# Fitting a minibinder to a TorD/DmsD family chaperone

How does a small protein cover a greasy patch ringed with negative charge? The target, a TorD/DmsD family molecular chaperone from Shewanella, presents hydrophobic helix surfaces among glutamates, beside a strand with backbone groups available for hydrogen bonding.

Target sequence: MSSRNELLELSGAMFNILSEIFYTAPSESKLNTISETLEEWPLFSGSPEKLIASINQSLNNDTPDEISADFHKLFIGPGKKLVYPWGSCYTDQQALLFGESTKKWEQFCLTTEIVITPKSYEPTDHFALIFSAISAILLSENTEEEKSELLEIILSNHFNDWGVALLQSVKDKACTSYYSATASLALNLIDFWNVEFKKNAGTSK

Starting minibinder, 69 residues: MKFKKIYVNQGSFLELYYFLLKAYALYRKKKKAKDARKLLFFVEELAKKNSKYKIVYRKILRLYREINK

Modelled complex:
């Protein structure tokens, strides 16, 4: 039995773990910490046990270098990325960086006092940075109502139109189940909250 | 509406999020309440040494108090 506040706090931790996985290539020590952390992955979003088992198979069977190589093929290069991680690549005609998705997201962050400092010069509508922002909001001292409202706005206005497709591409194009099953964990968490917000929209009258 | 500034920390604190998830997991298993208390004490000691643990410590403390009412 889980309260709304509990689900929001658990989700804050889950979004941060997902951000850690998707934002940078892993070191061996990071992979060990992630393995331990996934043992405690909450069960409220889908049926994660098979996905976690699949991730653990990858952690046992793929070397850290193979997992890092998959990260680079997916998000870095060389050459074309298999999955462009910025929202503007999906919302703008020429897949331009710093496009309309970026401007809209950065204006939202400015208005709501959310400060993002990326590791390098890049647009802040990187899906992993959006996850990190969600985590910071959910683990903040804001009220349960404020957290719910901000999460709903972020998903509906700044993520769902392109981020679900992005995660499906990671799931389909990853060479390791570490990345493909983690993308499925992320999709389950996103879907959980989208369904929750649709329930509230139907009952708020 | 006035919002308080939220700094999105890009530094890795996977350990903090592990402790939070573990606290919730132990809470849901009644016979693990003593392990949840041990975890709370451990995170308290970390928070005395480094303020970055204070937020997670406060969340785990609140959870522990709610469990033990």
């Amino acid at each position: 039995m889980s309260s709304r506040n509990e689900l929001l706090e658990l989700s804050g931790a889950m979004f941060n773990i997902l951000s850690e996985i998707f934002y940078t290539a892993p070191s061996e020590s990071k992979l060990n910490t992630i393995s331990e952390t996934l043992e405690e992955w909450p069960l409220f979003s889908g049926s994660p046990e098979k996905l976690i088992a699949s991730i653990n198979q990858s952690l046992n069977n793929d070397t850290p270098d193979e997992i890092s190589a998959d990260f680079h093929k997916l998000f870095i290069g060389p050459g074309k990325k298999l999955v462009y991680p910025w929202g503007s690549c999906y919302t703008d005609q020429q897949a331009l960086l710093f496009g309309e998705s970026t401007k809209k997201w950065e204006q939202f962050c400015l208005t709501t006092e959310i400060v993002i400092t990326p590791k390098s010069y890049e647009p802040t509508d990187h899906f992993a940075l959006i996850f990190s922002a969600i985590s910071a909001i959910l683990l903040s001292e804001n009220t349960e109502e404020e957290k719910s409202e901000l999460l709903e706005i972020i998903l509906s206005n700044h993520f769902n139109d392109w981020g679900v497709a992005l995660l499906q591409s990671v799931k389909d194009k990853a060479c390791t189940s570490y990345y493909s099953a983690t993308a499925s964990l992320a999709l389950n968490l996103i879907d959980f909250w989208n369904v929750e917000f649709k329930k509230n929209a139907g009952t708020s009258k | 509406m006035k919002f308080k500034k939220i700094y999105v920390n890009q530094g890795s604190f996977l350990e903090l999020y592990y402790f939070l998830l573990k606290a919730y997991a132990l809470y849901r298993k009644k016979k693990k309440a003593k392990d949840a208390r041990k975890l709370l004490f451990f995170v308290e000691e970390l928070a005395k040494k480094n303020s970055k643990y204070k937020i997670v410590y406060r969340k785990i403390l609140r959870l522990y108090r709610e469990i033990n009412k």

All structures and binding effects here are computed, not measured. Each round alters the best design so far, and its substitutions are kept only if predicted binding improves.

## Round 1: Ala25Leu

Ala25, in the binder's first helix, grazes the target's Glu40. Does Ala25Leu outperform the starting design?

Result: No, predicted binding is far weaker. Leucine makes no closer contact, and probably leaves a greasy group exposed beside a charge.

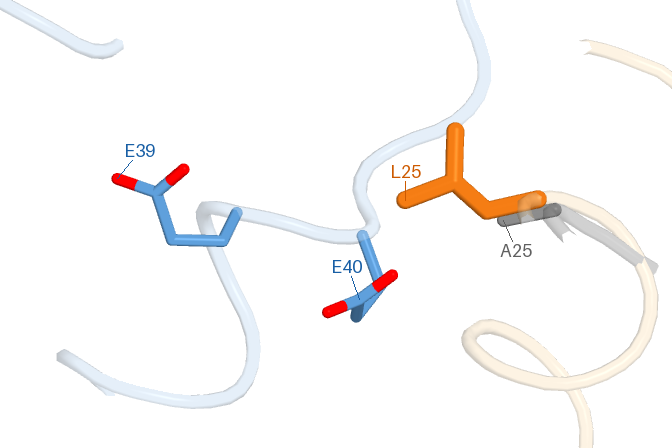
Ala25Leu near the target's Glu39 and Glu40, with the old side chain gray, the new one orange and target residues blue. The close-ups each come from a single predicted structure, whose polar contacts are dashed; the text follows the consensus of the predictions, so the two can differ.

## Round 2: Phe3Tyr/Ser12His/Tyr24Lys

Loop residue Phe3 rests on the target's Thr112, Glu113 and Leu150, and loop residue Ser12 hydrogen-bonds to its Glu20. First-helix Tyr24 lies against target Glu6 and Leu10 and hydrogen-bonds to Glu9. Do these substitutions weaken binding?

Result: Yes, greatly, in the prediction. Tyr3 hydrogen-bonds to target Glu149 and Lys24 pairs with Glu9, but His12 loses the Glu20 bond. No single substitution can be blamed.

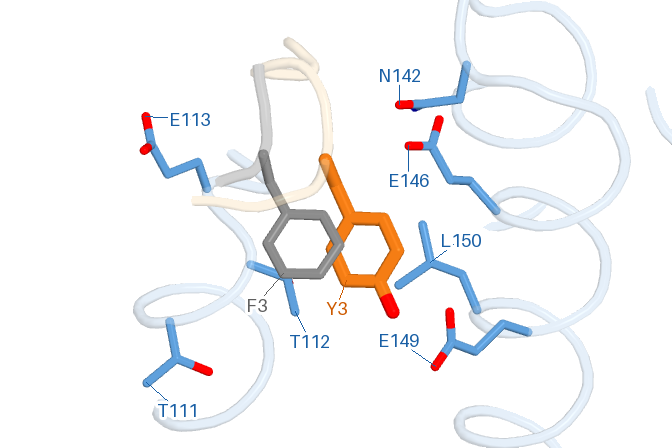
Phe3Tyr near the target's Thr112, Glu149 and Leu150.

## Round 3: Lys22Gln

First-helix Lys22 forms a salt bridge with the target's Glu40. After Lys22Gln, does binding go down?

Result: Yes, predicted binding falls. Neutral glutamine hardly reaches Glu40, suggesting that positive charge helps here.

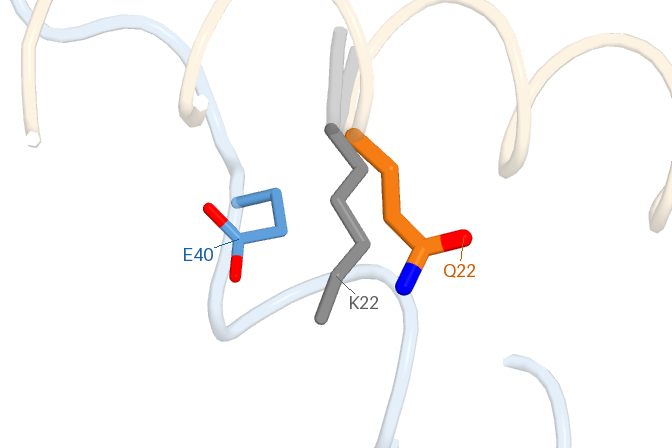
Lys22Gln beside the target's Glu40.

## Round 4: Tyr24Val

Tyr24 spans the target's Glu6, Glu9 and Leu10. What would you expect from the smaller valine?

Result: Much weaker predicted binding. Valine keeps only the Leu10 contact, so tyrosine's reach and hydrogen bond probably matter.

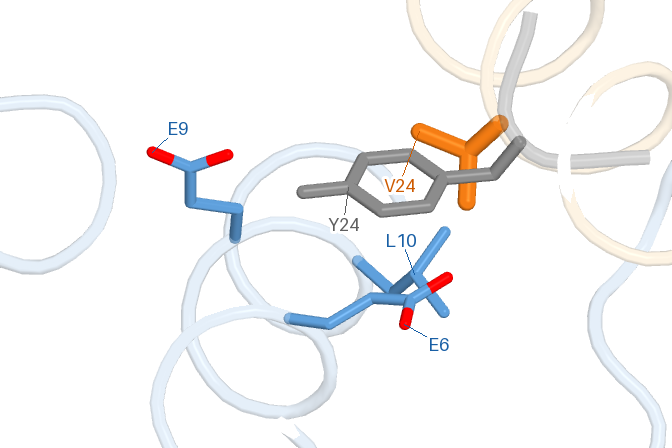
Tyr24Val facing the target's Glu6, Glu9 and Leu10.

## Round 5: Leu20Trp/Arg28Tyr/Arg62Asn

First-helix Leu20 skims the target's Glu9, Ala13 and Leu139. Arg28, further along, pairs with target Glu6, and third-helix Arg62 with Glu9. Does this variant beat the best design so far?

Result: No, it is predicted to fall far short. Trp20 settles against target Glu9, Leu10 and Ala13, but both salt bridges and Tyr24's hydrogen bond disappear, plausibly outweighing the added packing.

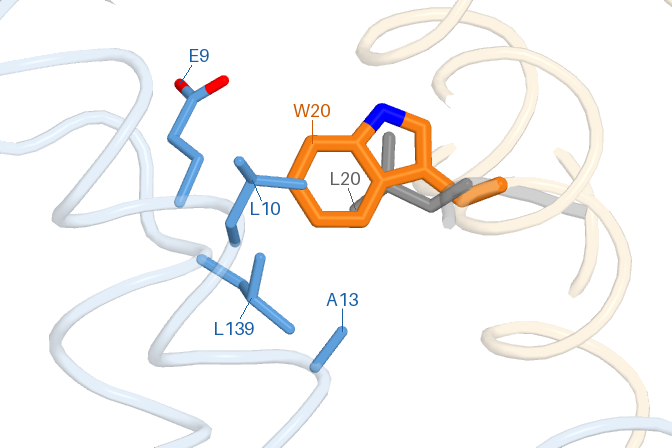
Leu20Trp among the target's Glu9, Leu10, Ala13 and Leu139.

## Round 6: Phe3Met/Leu20Ile/Arg62Ala

Phe3 sits against the target's Thr112, Glu113 and Leu150, Leu20 brushes its Ala13 and Leu139, and Arg62 pairs with its Glu9. Is the substituted binder weaker?

Result: Yes, it is predicted to be weaker. Ile20 packs more closely, but Met3 makes scant contact and Ala62 none that lasts. Either loss could be responsible.

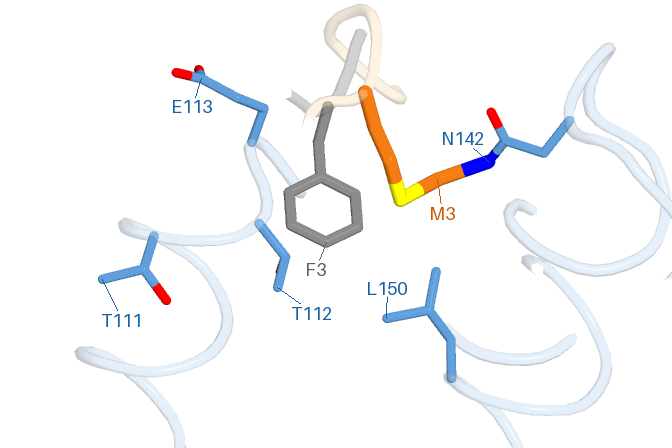
Phe3Met near the target's Thr112, Glu113 and Leu150.

## Round 7: Lys5Arg/Tyr17Asn/Leu21Lys

Loop residue Lys5 pairs with the target's Glu113. In the first helix, Tyr17 covers target Ala13, Asn16 and Leu139, while Leu21 meets Ala13, Glu40 and Pro42. Does binding drop after these substitutions?

Result: Yes, predicted binding drops sharply, and the binder cannot be placed reliably. Burying lysine's charge is one possible cause, though three changes arrive together.

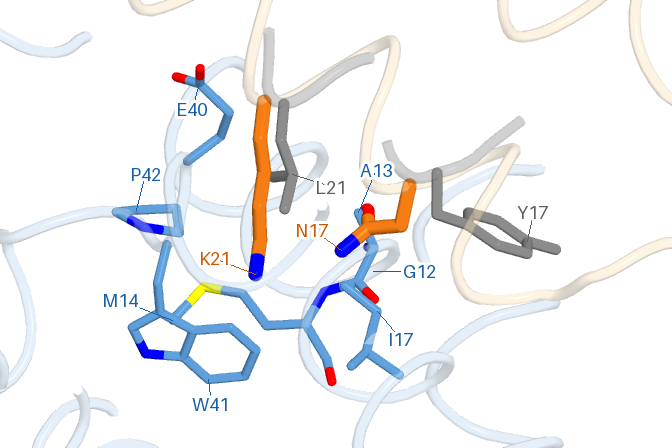
Leu21Lys and Tyr17Asn laid onto the earlier design's pose, near the target's Ala13, Ile17 and Pro42.

## Round 8: Phe3Asn/Lys5Arg/Phe13Leu

Phe3 and Lys5 both contact the target's Glu113, while loop residue Phe13 grazes its Glu20. What should replacing all three do?

Result: Predicted binding strengthens, and all three are kept. Asn3 has no lasting contact, Arg5 retains the salt bridge, and Leu13's backbone hydrogen-bonds to target Glu20. Binder Val8 adds a backbone bond to target Thr117, so extended strand pairing may contribute.

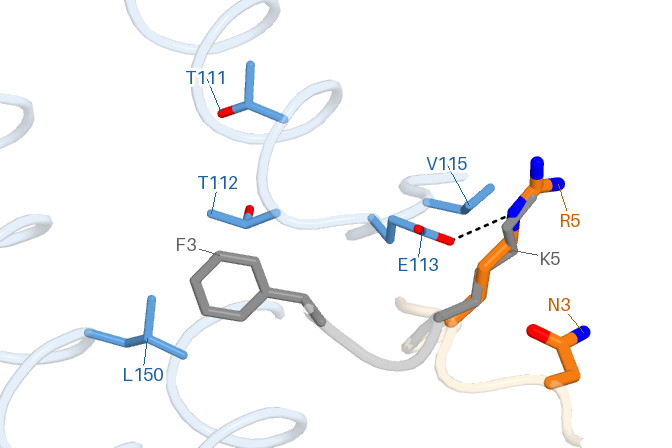
Lys5Arg and Phe3Asn near the target's Glu113, Val115 and Leu150.

## Round 9: Tyr18Phe/Leu21Arg/Lys29Arg

First-helix Tyr18 lies on the target's Glu36, Thr37 and Glu40, and Leu21 on its Ala13, Glu40 and Pro42. Loop residue Lys29 has no regular partner. Does this variant come out ahead?

Result: No, predicted binding is far poorer, with no dependable placement. Again position 21 receives a charge, which suggests that it needs a nonpolar side chain.

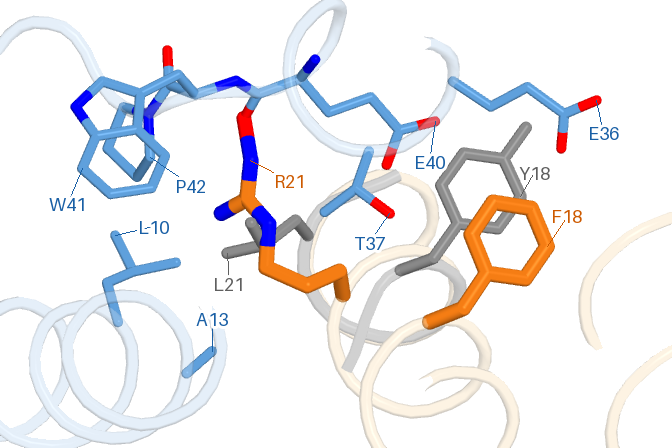
Leu21Arg and Tyr18Phe laid onto the earlier design's pose, near the target's Ala13, Thr37 and Glu40.

## Round 10: Asn9Trp/Tyr17Phe/Lys59Tyr

Loop residue Asn9 hydrogen-bonds to the target's Thr117 backbone, and Tyr17 covers its Ala13 and Asn16. Third-helix Lys59 engages target Glu9 and the Leu139 backbone. Do these aromatic replacements weaken binding?

Result: Yes, computed binding weakens. Phe17 adds contact with target Ile17, but positions 9 and 59 lose their polar bonds, as does binder Tyr24. Those losses may add up.

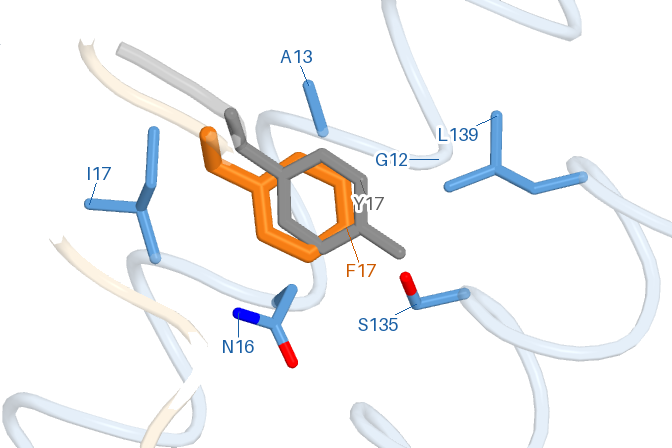
Tyr17Phe near the target's Ala13, Asn16, Ile17 and Leu139.

## Round 11: Tyr17Asn

Tyr17 rests on the target's Ala13, Asn16 and Leu139. With asparagine there, does binding go down?

Result: No, predicted binding goes up, and Asn17 is kept. Its amide hydrogen-bonds to target Asn16, probably suiting that polar partner better than a ring does. This also points toward Leu21Lys as the trouble in round 7.

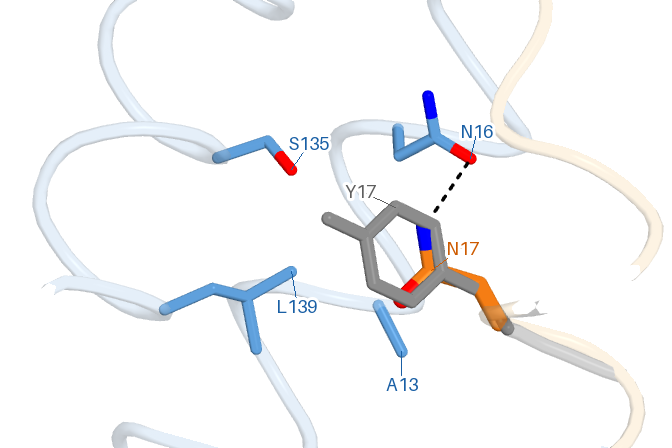
Tyr17Asn near the target's Ala13, Asn16 and Leu139.

## Round 12: Gln10Val/Arg28Lys/Lys59Ile

Loop residue Gln10 hydrogen-bonds to the target's Thr117, while Arg28 and Lys59 pair with its Glu6 and Glu9. What change would you expect, if any?

Result: Predicted binding stays about level, so nothing is kept. Those polar links vanish, but Val10 nestles against target Tyr23 and Leu129, perhaps compensating.

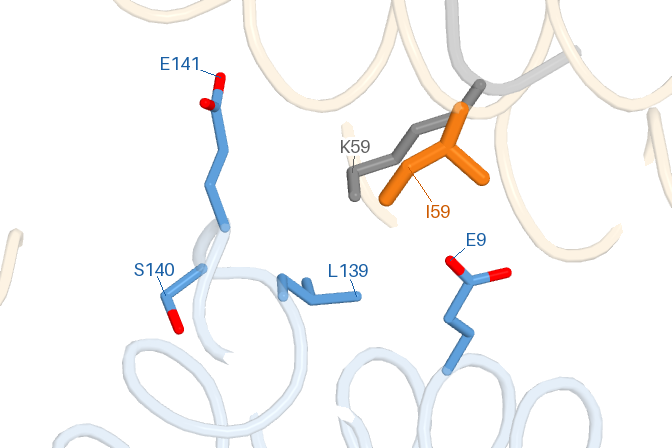
Lys59Ile near the target's Glu9, Leu139 and Glu141.

## Round 13: Lys22Leu/Tyr24Phe/Arg62Phe

Lys22 leans on the target's Glu40, while Tyr24 and Arg62 both bond to its Glu9. Does this greasier variant outperform the best design so far?

Result: No, modelled binding is far weaker. Both phenylalanines reach target Met1, but neither can hydrogen-bond to Glu9, probably leaving that carboxylate poorly satisfied.

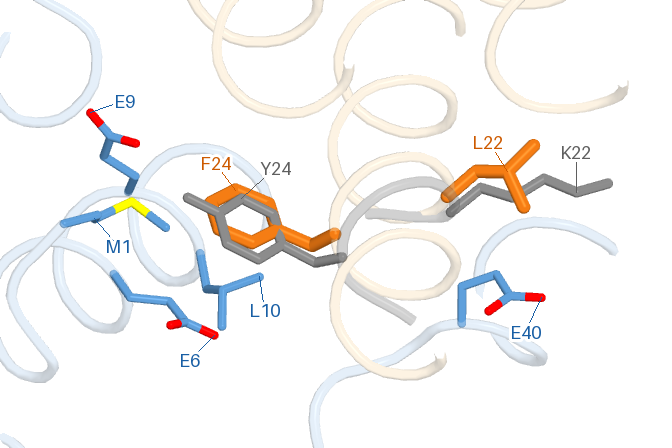
Tyr24Phe and Lys22Leu near the target's Met1, Glu9 and Glu40.

## Round 14: Tyr7Glu

Tyr7, on the binder's strand, rests against the target's Val115. Does glutamate make a weaker binder?

Result: No, predicted binding is about unchanged, and Tyr7 stays. Glu7 only brushes target Val115 and Ala136, and binder Arg5 loses its salt bridge. The strand probably relies mainly on its backbone bonds.

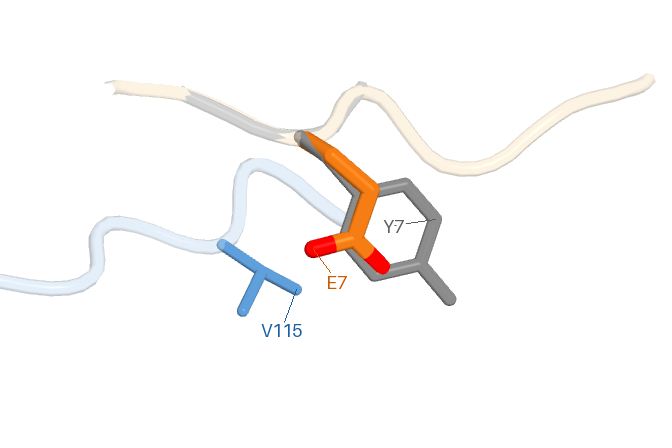
Tyr7Glu beside the target's Val115.

## Round 15: Lys4Leu/Arg5Thr/Leu21Phe

Loop residue Lys4 skims the target's Glu113, Arg5 pairs with it, and Leu21 meets target Ala13, Ile17 and Pro42. After these substitutions, does binding fall?

Result: Yes, it is predicted to fall. Leu4 loses contact and Thr5 trades the salt bridge for a hydrogen bond, while Phe21 reaches further, to target Met14 and Trp41. Crowding is possible, but the contacts do not settle the cause.

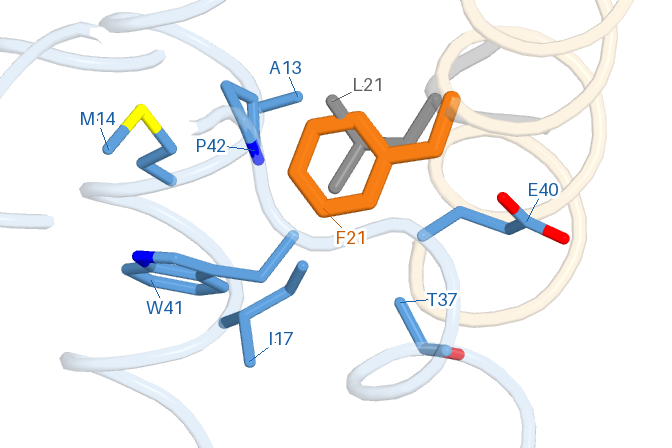
Leu21Phe among the target's Ala13, Met14, Trp41 and Pro42.

## Round 16: Tyr24Trp

Tyr24 covers the target's Glu6, Glu9 and Leu10, hydrogen-bonding to Glu9. What would you expect from a larger ring?

Result: Weaker predicted binding. Trp24 preserves those contacts, so they do not explain it. Binder Lys59 loses its bond to the target's Leu139 backbone, possibly reflecting a shifted fit.

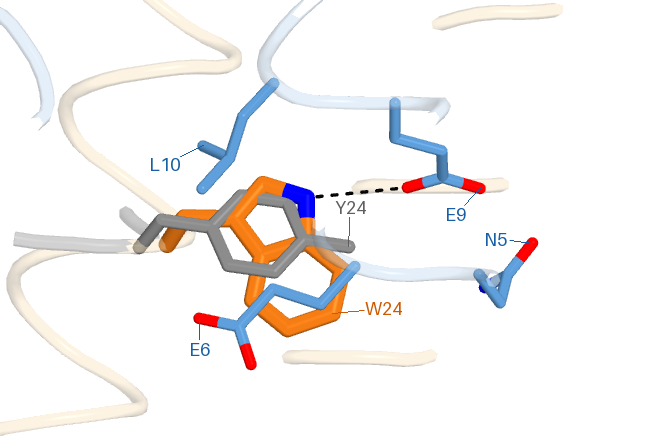
Tyr24Trp facing the target's Glu6, Glu9 and Leu10.

## Round 17: Leu16Ala/Ala25Arg/Ile55Asn

First-helix Leu16 and third-helix Ile55 have no lasting target contact, while Ala25 touches the target's Glu40. Does this variant beat the best design so far?

Result: Yes, predicted binding improves, and all three are kept. Arg25 forms a salt bridge with target Glu40, Asn55 hydrogen-bonds to the target's Leu139 backbone, and Ala16 stays clear. Binder Lys59 also pairs with target Glu141. The new polar links probably help, though none is tested alone.

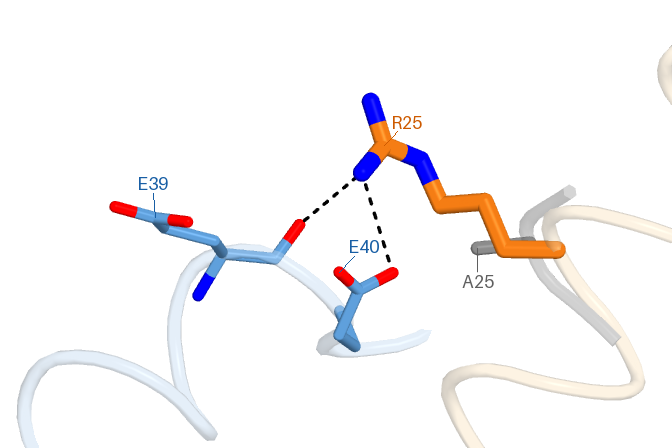
Ala25Arg beside the target's Glu39 and Glu40.

## What this target wants

The best design overall carries Phe3Asn/Lys5Arg/Phe13Leu/Leu16Ala/Tyr17Asn/Ala25Arg/Ile55Asn and is predicted to bind far better than the start, with a confidently modelled interface.

Final sequence: MKNKRIYVNQGSLLEANYFLLKAYRLYRKKKKAKDARKLLFFVEELAKKNSKYKNVYRKILRLYREINK

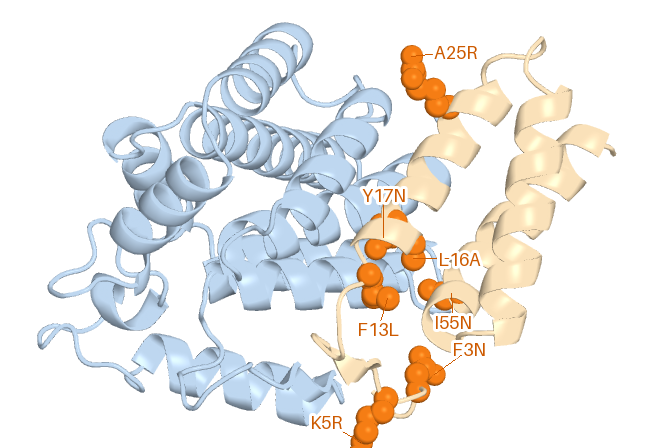
The final complex, with the target pale blue, the binder pale orange and side chains that differ from the start as orange spheres.

The predictions favor a binder whose Ile6 and Val8 pair backbones with the target from Glu113 to Thr117, while its Leu14, Tyr18 and Leu21 cover the target's helices. Leucine looks best at binder position 21, where variants carrying a charge fare far worse and one carrying phenylalanine also loses ground.

Around that core, they favor well-matched polar partners: Asn17 for target Asn16, Tyr24 for target Glu9, and positive charges at binder positions 22, 25 and 62 facing target Glu40 and Glu9. Binder position 7 appears tolerant. The predictions argue against replacing Tyr24, putting leucine at position 25, or giving up several bonds to the acidic rim merely to add hydrophobic contact.